# Designing an antibody against a SpoVG family protein

A glutamate on a helix, one turn from a lysine, was the most distinctive residue of this site. The target was a SpoVG family protein from unclassified Candidatus Peregrinibacteria, and the binder was an antibody Fv. Every structure and binding verdict here came from computation, with nothing measured in an experiment.

Target sequence: MTDFQISDVRIIPVHPNGGLVAFASCIINRKLYLSSIAIHKKLDGSGLRLTYPTKKGSGKDFTIFHPLEPSLSKTMEEAVFAEYQRLYD

Starting Fv: VH: EVQLQQSGAELVRAGSSVKMSCKASGYTSTNYVMNWVKQRPGQGLEWIGYIVSETGITKYNEKFKGKTTLTVDKSSSTAYMQLRSLTSEDSAVYFCARHKYASSPGILKYWGQGTTLTVSS VL: DIQMTQTTSSLSASLGDRVTISCRASQDIGIDLNWYQQKPDGTVSLLIYYADRLHSGVPSRFSGSGSGTDYSLTISNLEQEDIATYFCQQGDTPPFTFGGGTKLEIK

The two are predicted to dock like this:
């Protein structure tokens, strides 16, 4: 069963800052390009996590985009983290 | 492919301690989370805790705090579990298992063969 | 702690049958539900992760479903090699608790 297809993952490493180690971009279903996805190391070293780009609003930050379904969120994580680990682990 | 080889069966006296090992081989990341799982005869699986190889940080099931100490030796790719103050309730097979993804330490992709511990009176 | 319940402790079925094993979490764990197979010789292996994703090398006759608190593992076209005990396990929050297991036997 295919929910979403993630391809063309690119990783842009940064000098580590508070857990942030890289930014990622990818293509969903060969139709939608997403970028500026931040890759963080968890504080305890148990893994990685993603955060999605935000802009400041009145009093709070708002995401520019983010996955709505846990399934898509996990699919994006699997693809991005696999490429990050392939390049930098 | 990662392979996990656990130390051999142990027969020990009640009240003593035991330390068992789990050695990783095959090509793999040096950054991993090693989980330990207990299975009493004829019973289900019970999660004990994990240790993060990179940092040495541990997380324990509260039931096993005070009973269990997890350590790693990164130079030999070996994780250890020590059980103290042994009773007959500690007689079980103990598995090591490591996660599938960096972000999901609870997904146990690779399993060792298990170490059988028998605690005698 | 999150309790994982498999209400069926043993199940008998015939070769070629479709069997379904249920698992319930005591609180919402989303899709952080994994299934493991323990063969009679004691070896344990991952079957399904994130509720419905087949681990590499697992036959397509295995499938998983569910989200939230209710999950199931389905084996279609049961084969002799499927004799095993099946455990669900939540991967959301430590302690990463397991269900009690469902032992599958062939009639």
């Amino acid at each position: 069963m295919t929910d979403f297809q993630i391809s063309d993952v690119r990783i842009i490493p940064v000098h580590p800052n508070g857990g942030l180690v890289a930014f990622a971009s990818c293509i969903i279903n060969r139709k939608l390009y997403l970028s500026s996805i931040a890759i963080h190391k968890k504080l305890d070293g148990s893994g990685l996590r993603l955060t999605y780009p935000t802009k400041k609003g009145s009093g709070k930050d708002f995401t520019i985009f983010h996955p709505l379904e846990p399934s898509l969120s996990k699919t994006m994580e699997e693809a991005v983290f696999a490429e990050y680990q392939r390049l930098y682990d | 492919e990662v392979q996990l080889q656990q130390s051999g069966a142990e027969l020990v006296r009640a009240g003593s301690s035991v330390k068992m090992s789990c050695k990783a081989s095959g090509y793999t990341s040096t950054n991993y989370v090693m989980n330990w799982v207990k299975q009493r005869p004829g019973q289900g699986l019970e999660w004990i805790g994990y240790i993060v190889s990179e940092t040495g940080i541990t997380k324990y099931n509260e039931k096993f705090k005070g009973k269990t100490t997890l350590t790693v030796d990164k130079s030999s790719s070996t994780a250890y579990m020590q059980l103290r103050s042994l009773t007959s309730e500690d007689s079980a097979v103990y598995f090591c298992a490591r996660h599938k993804y960096a972000s999901s330490p609870g997904i146990l992709k690779y399993w060792g063969q298990g170490t059988t511990l028998t605690v005698s009176s | 702690d999150i309790q994982m319940t498999q209400t069926t402790s043993s199940l008998s079925a015939s070769l070629g049958d479709r069997v379904t094993i249920s698992c319930r979490a005591s609180q919402d764990i989303g899709i952080d539900l994994n299934w493991y197979q323990q063969k009679p010789d004691g070896t344990v292996s991952l079957l399904i992760y994130y509720a419905d994703r087949l681990h590499s090398g697992v036959p397509s006759r295995f499938s998983g479903s569910g989200s939230g608190t209710d999950y199931s593992l389905t084996i279609s076209n049961l084969e002799q090699e499927d004799i095993a005990t099946y455990f669900c396990q939540q991967g959301d929050t430590p302690p990463f608790t397991f269900g009690g297991g469902t032992k599958l036997e062939i009639k």

H: and L: mark the antibody's heavy and light chains, each numbered sequentially, and unprefixed residues belong to the target. Initially, the light chain faced the helix bearing S71, K74, T75 and E78, while the heavy chain met the K42–S46 loop, F81 and D89. Each candidate was built on the current lead, initially the starting Fv, and compared with it.

## L:I31T and L:Y49V

L:I31 in CDR-L1 lay against S71 and K74, and framework residue L:Y49 against E78. The candidate came out behind in the prediction and could not be placed reliably on the target. Both side chains shrank, perhaps reducing coverage of the helix.

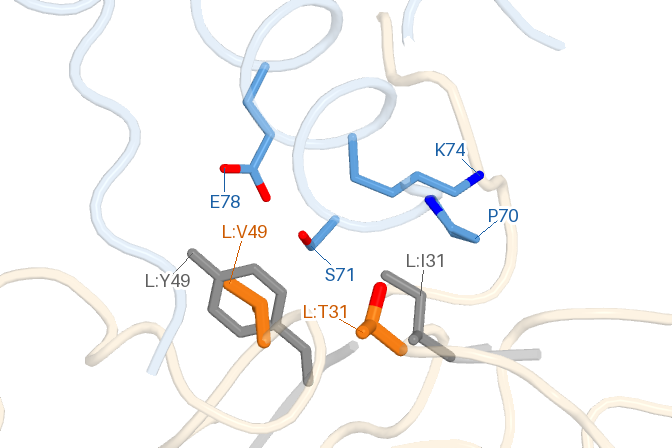
L:I31T and L:Y49V near P70, S71, K74 and E78, with old side chains gray, new ones orange and target residues blue. Only one of the repeated predictions is pictured each time, with dashes for its possible hydrogen bonds; some don't hold up in repeat predictions, and the text doesn't count them.

## H:S103G and L:Y50R

H:S103 in CDR-H3 contacted F81 and hydrogen-bonded to K42 through its own backbone, while L:Y50 in CDR-L2 rested on K74. Computed binding went down sharply, leaving no trustworthy pose. Arginine may have repelled K74, or glycine may have loosened the loop.

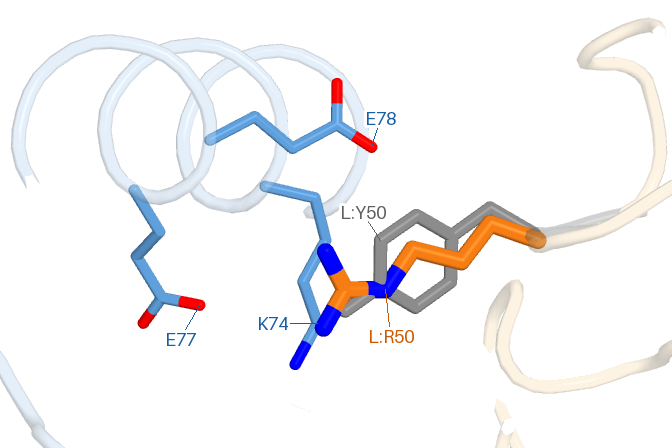
L:Y50R, overlaid on the earlier pose, near K74, E77 and E78.

## H:V33L and L:D32N

H:V33 in CDR-H1 sat against S46, and L:D32 grazed K74. This candidate was expected to be a much weaker binder, and its position was uncertain. Leucine might have crowded the target loop, while asparagine removed a negative charge beside the lysine.

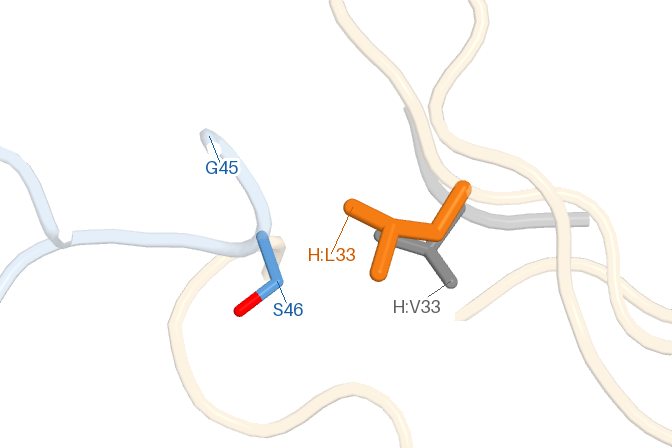
H:V33L, overlaid on the earlier pose, near G45 and S46.

## L:Y49K and L:Y50F

These neighboring tyrosines covered E78 and K74, respectively. Replacing them was predicted to impair binding, and no dependable pose emerged. A lysine near E78 looked complementary, but may not have compensated for losing one ring and both hydroxyls.

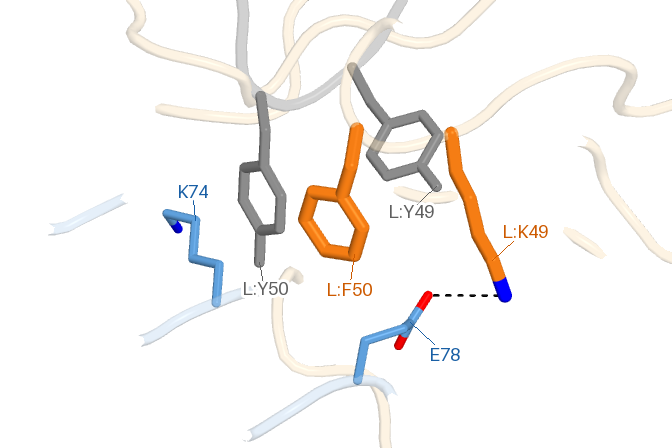
L:Y49K and L:Y50F near K74 and E78.

## L:D32P and L:Y49F

L:D32 lay at the edge of K74, and L:Y49 leaned on E78. The mutations were predicted to destabilize the complex greatly, with no clear binding geometry. Proline could have distorted CDR-L1, and phenylalanine had no hydroxyl to offer the glutamate.

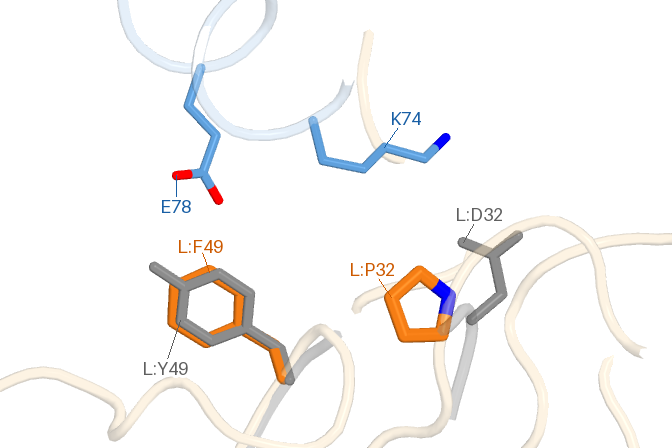
L:D32P and L:Y49F, overlaid on the earlier pose, near K74 and E78.

## H:Y101L and L:Y50D

H:Y101 in CDR-H3 had no consistent partner, whereas L:Y50 covered K74. The pair came out far behind in the prediction, without a credible pose. Aspartate might have attracted K74, but it also brought negative charge near E78, and both positions lost aromatic surface.

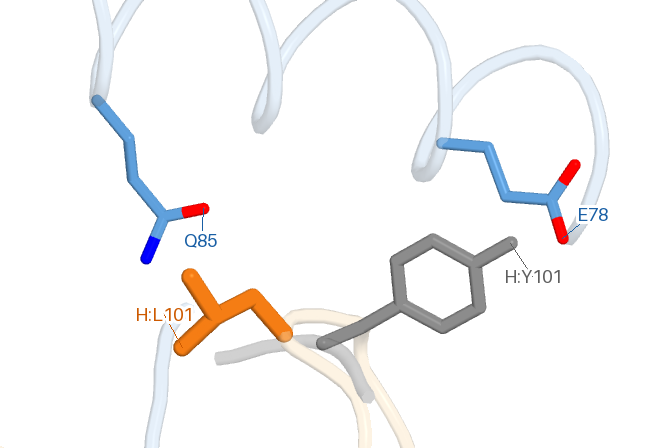
H:Y101L, overlaid on the earlier pose, near E78 and Q85.

## H:I57V, L:Y49H and L:R53N

H:I57 in CDR-H2 touched D44, and L:Y49 touched E78. L:R53 in CDR-L2 formed a salt bridge with E78 and hydrogen bonds to T75 and the S71 backbone. Computed binding fell steeply, and the pose became unreliable. Asparagine, short and neutral, probably could not sustain that network, though any of the mutations could have contributed.

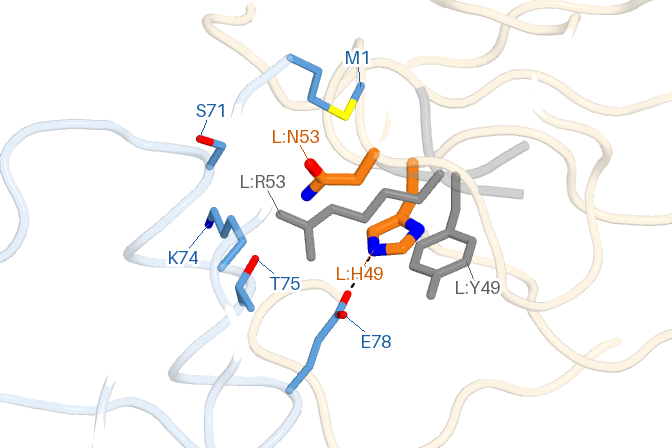
L:Y49H and L:R53N near M1, S71, K74, T75 and E78.

## H:T55Y, H:A102T and L:R53K

H:T55 in CDR-H2 hydrogen-bonded to the D44 backbone, H:A102 skimmed S46–L48 and Q85, and L:R53 tied together S71, T75 and E78. A far weaker binder was expected, with no convincing placement. Lysine kept the charge but lacked arginine's branched array of hydrogen-bond donors, and tyrosine may have been too bulky beside D44.

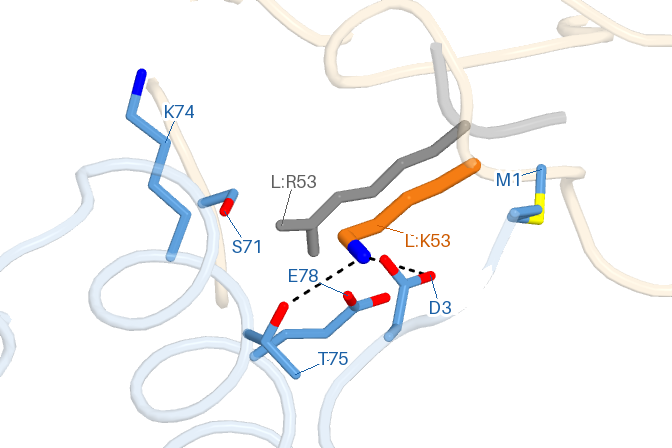
L:R53K near M1, D3, S71, K74, T75 and E78.

## H:T55N and H:H99N

H:T55 held the D44 backbone, while H:H99 in CDR-H3 brushed S46. The changes were predicted to impair binding severely. With the pose unresolved, the contacts offered no explanation.

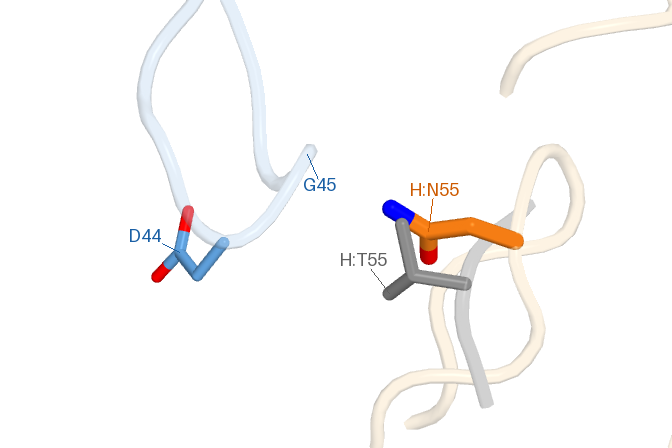
H:T55N near D44 and G45.

## H:I57K and L:R53Q

H:I57 adjoined D44, and L:R53 bridged to E78. This candidate finished well behind in the prediction and lacked a dependable pose. Glutamine could not form the salt bridge, a plausible cost that any attraction between the new lysine and D44 apparently did not offset.

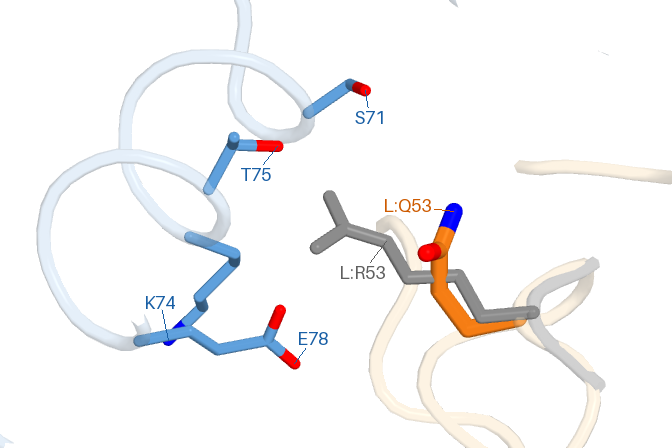
L:R53Q, overlaid on the earlier pose, near S71, K74, T75 and E78.

## H:N31R and H:A102T

H:N31 in CDR-H1 made no lasting contact, and H:A102 lightly met S46–L48 and Q85. Computed binding was essentially unchanged, so the starting Fv remained the current lead.

H:R31 reached D89 but also approached the like-charged K41, and H:T102 only grazed G47 and L48. H:Y50 and H:P105 settled against S46, while H:T55 lost its hydrogen bond. Gains and losses may have canceled.

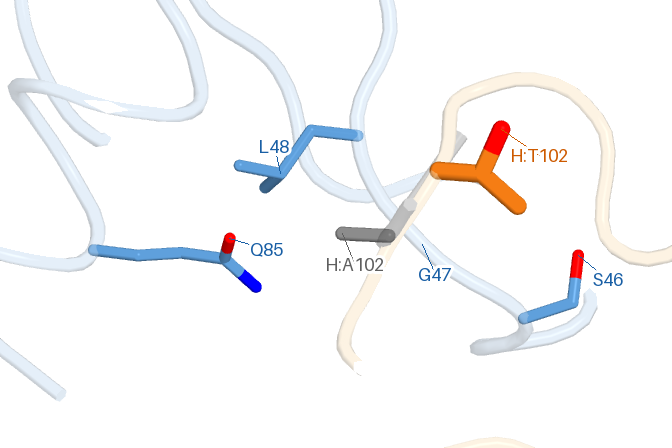
H:A102T near S46, G47, L48 and Q85.

## H:H99R and L:G30E

H:H99 was in slight contact with S46, and L:G30 in CDR-L1 had no regular partner. The candidate came out ahead in the prediction and became the current lead.

L:E30 now lay against P70, whereas H:R99 held no persistent contact. Extending the interface along the helix may have helped, although the mutations were not tested separately.

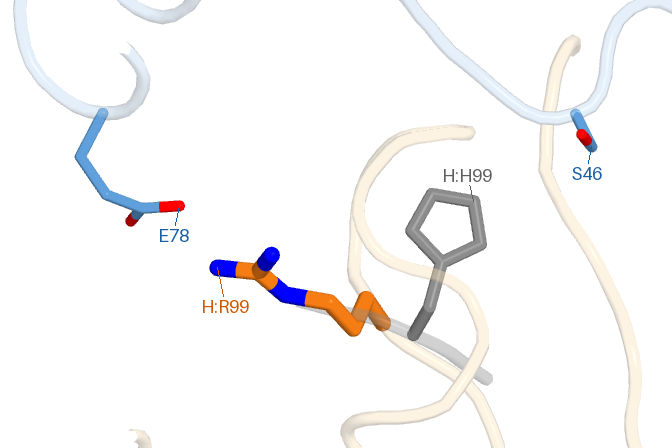
H:H99R near S46 and E78.

## H:Y50R, H:I57N and H:Y101W

In CDR-H2, H:Y50 skimmed D44 and S46, and H:I57 rested against D44. H:Y101 just reached Q85. Together the mutations were predicted to stabilize the complex, and all were carried forward.

H:R50 formed a salt bridge with D44, H:N57 stayed against that aspartate, and H:W101 covered G47 and Q85. Elsewhere, E78 gained a salt bridge from H:K100 and a hydrogen bond from H:S103. Charge pairing and a broader ring were plausible contributors, though neither was isolated.

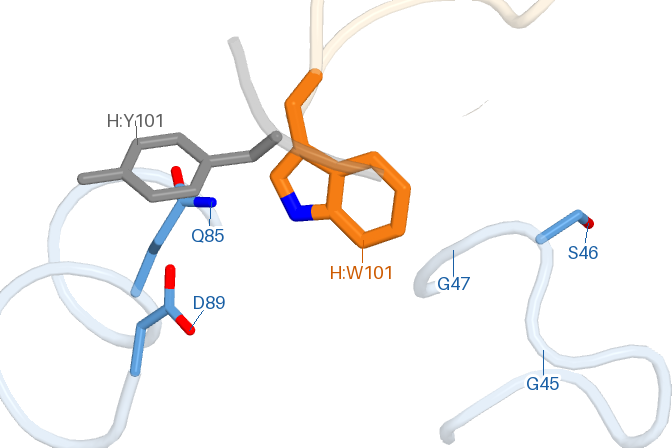
H:Y101W near G45, S46, G47, Q85 and D89.

## H:V52M and H:S103K

H:V52 in CDR-H2 fitted against G45 and S46, and H:S103 now hydrogen-bonded to E78. Computed binding dropped heavily, and no reliable pose remained. Either longer side chain may have crowded the interface, despite lysine's attraction to glutamate.

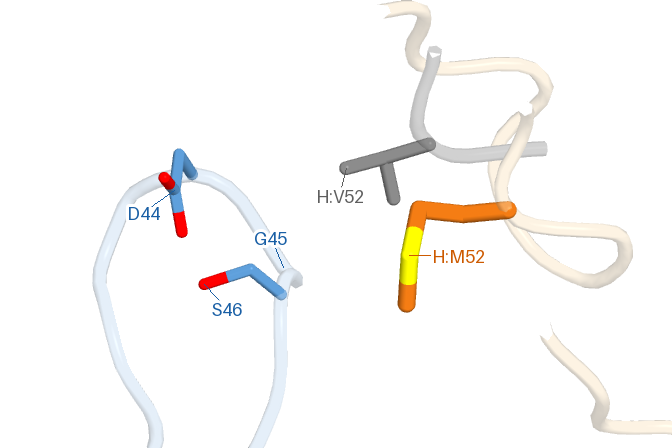
H:V52M near D44, G45 and S46.

## H:N31H, H:V52T and L:Y50V

H:N31 brushed G45, H:V52 met G45 and S46, and L:Y50 spanned K74 and E78. This combination was expected to be a weaker binder.

H:H31 grazed K41 and D89, and H:T52 kept valine's contacts while adding a hydrogen bond to the D44 backbone. H:S29 bonded to D89, and H:E54 and H:W101 engaged K41. However, L:V50 reached only K74, H:K100 and H:S103 released E78, and H:W101 left Q85. The losses around E78 may have outweighed the gains.

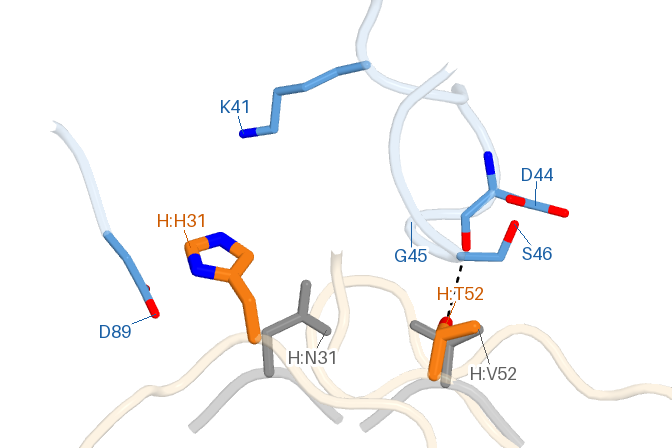
H:N31H and H:V52T near K41, D44, G45, S46 and D89.

## H:S103Y, L:D52R and L:R53F

H:S103 bonded to E78, L:D52 in CDR-L2 just touched M1, and L:R53 gripped S71, T75 and E78. The set was predicted to destabilize the complex.

The pose shifted. H:Y103 lay against F81 and Q85, but L:R52 and L:F53 made only glancing contacts. H:R99 gave up a hydrogen bond to the S46 backbone and replaced H:K100 at E78, while H:W101 left G47. Losing the L:R53 network was a likely cost.

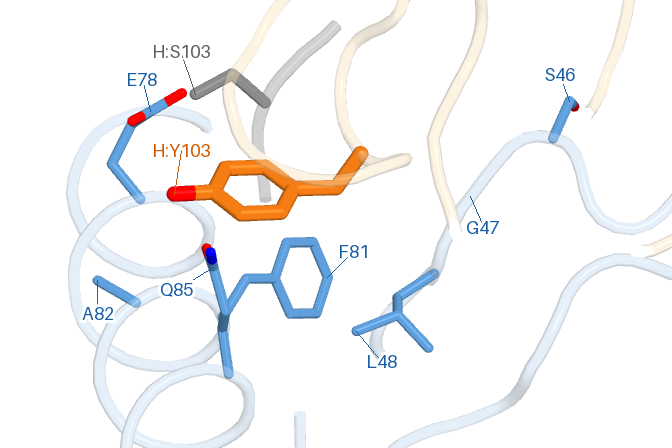
H:S103Y near S46–L48, E78, F81, A82 and Q85, with the old binder overlaid on the new pose.

## H:N31R and H:K100N

H:N31 lightly touched G45, and H:K100 in CDR-H3 formed a salt bridge with E78. The mutations were predicted to improve binding, making this candidate the current lead.

H:R31 formed a salt bridge with D89 despite the nearby K41, and H:S29 hydrogen-bonded to D89 too. H:N100 merely brushed Q85. H:W101 moved from Q85 toward K41 and L48, H:A102 left F81, and H:S103 let go of E78, which L:R53 still held. Since H:N31R had made no net difference alongside H:A102T, its value may have depended on context, or H:K100N may have driven the gain.

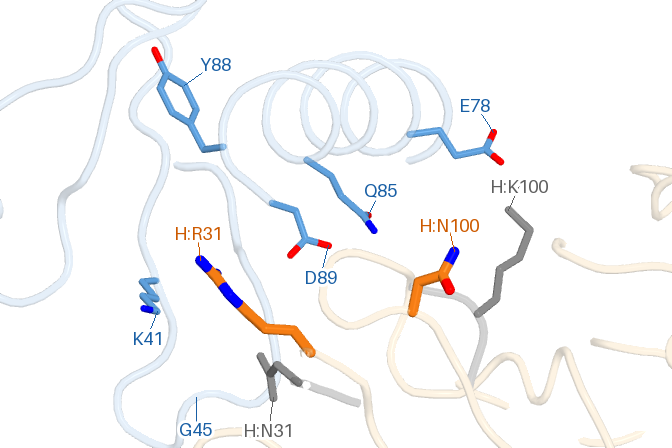
H:N31R and H:K100N near K41, G45, E78, Q85, Y88 and D89.

## H:T55N and H:S103T

H:T55 hydrogen-bonded to the D44 backbone, and H:S103 no longer had a regular partner. The candidate came out level in the prediction and was not adopted.

H:N55 preserved the bond, and H:T103 stayed unengaged. This tolerance hinted that H:H99N had caused the earlier setback involving H:T55N, although the background differed.

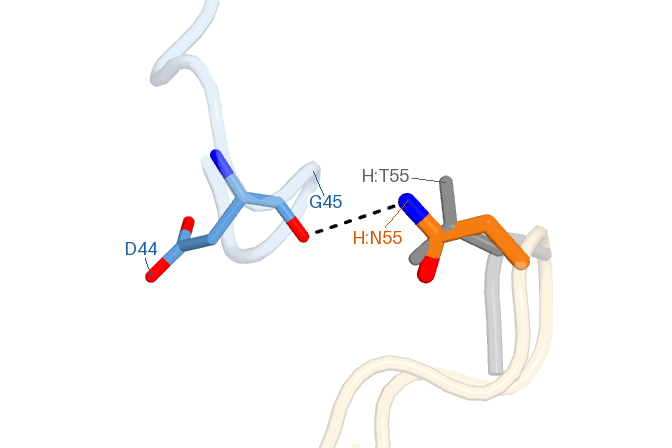
H:T55N near D44 and G45.

## The final design

The best design combined H:N31R, H:Y50R, H:I57N, H:H99R, H:K100N, H:Y101W and L:G30E. It came out far ahead of the start in the prediction, with moderate confidence in its interface.

Final Fv: VH: EVQLQQSGAELVRAGSSVKMSCKASGYTSTRYVMNWVKQRPGQGLEWIGRIVSETGNTKYNEKFKGKTTLTVDKSSSTAYMQLRSLTSEDSAVYFCARRNWASSPGILKYWGQGTTLTVSS VL: DIQMTQTTSSLSASLGDRVTISCRASQDIEIDLNWYQQKPDGTVSLLIYYADRLHSGVPSRFSGSGSGTDYSLTISNLEQEDIATYFCQQGDTPPFTFGGGTKLEIK

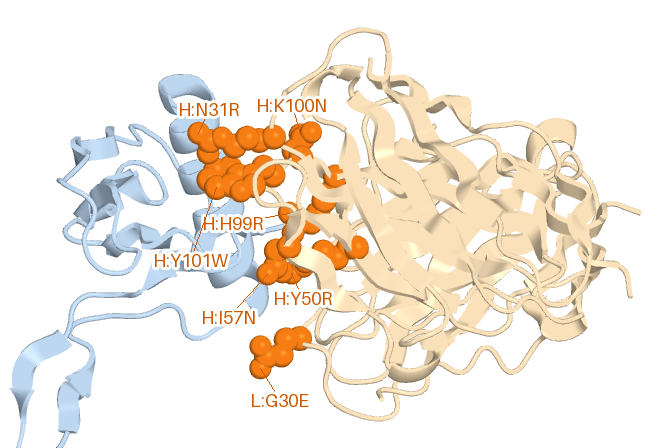
The final complex, with the target pale blue, the binder pale orange and side chains differing from the start as orange spheres.

## What the target wanted from a binder

At the helix, the predictions favored arginine at L:53 to join S71, T75 and E78, with tyrosines at L:49 and L:50 against E78 and K74. L:D32 supplied a negative partner for K74, while L:I31 and L:E30 covered the P70 end.

On the heavy chain, they favored arginines facing acidic residues: H:R50 at D44, and H:R31, assisted by H:S29, at D89. H:R99 and H:T55 hydrogen-bonded to the target loop's backbone, with asparagine also tolerated at H:55. Compact H:V52 and H:N57 fitted against that loop. The broad ring of H:W101 covered K41, G47, L48 and Y84 and donated a hydrogen bond to the G45 backbone, beside the small H:A102 at L48 and Q85.

The predictions disfavored every candidate that replaced L:D32, L:Y49, L:Y50 or L:R53, even conservatively, and those that lengthened H:V33 or H:V52 or put glycine or a large residue at H:103. Because mutations always came in groups, these preferences remained inferences about individual positions.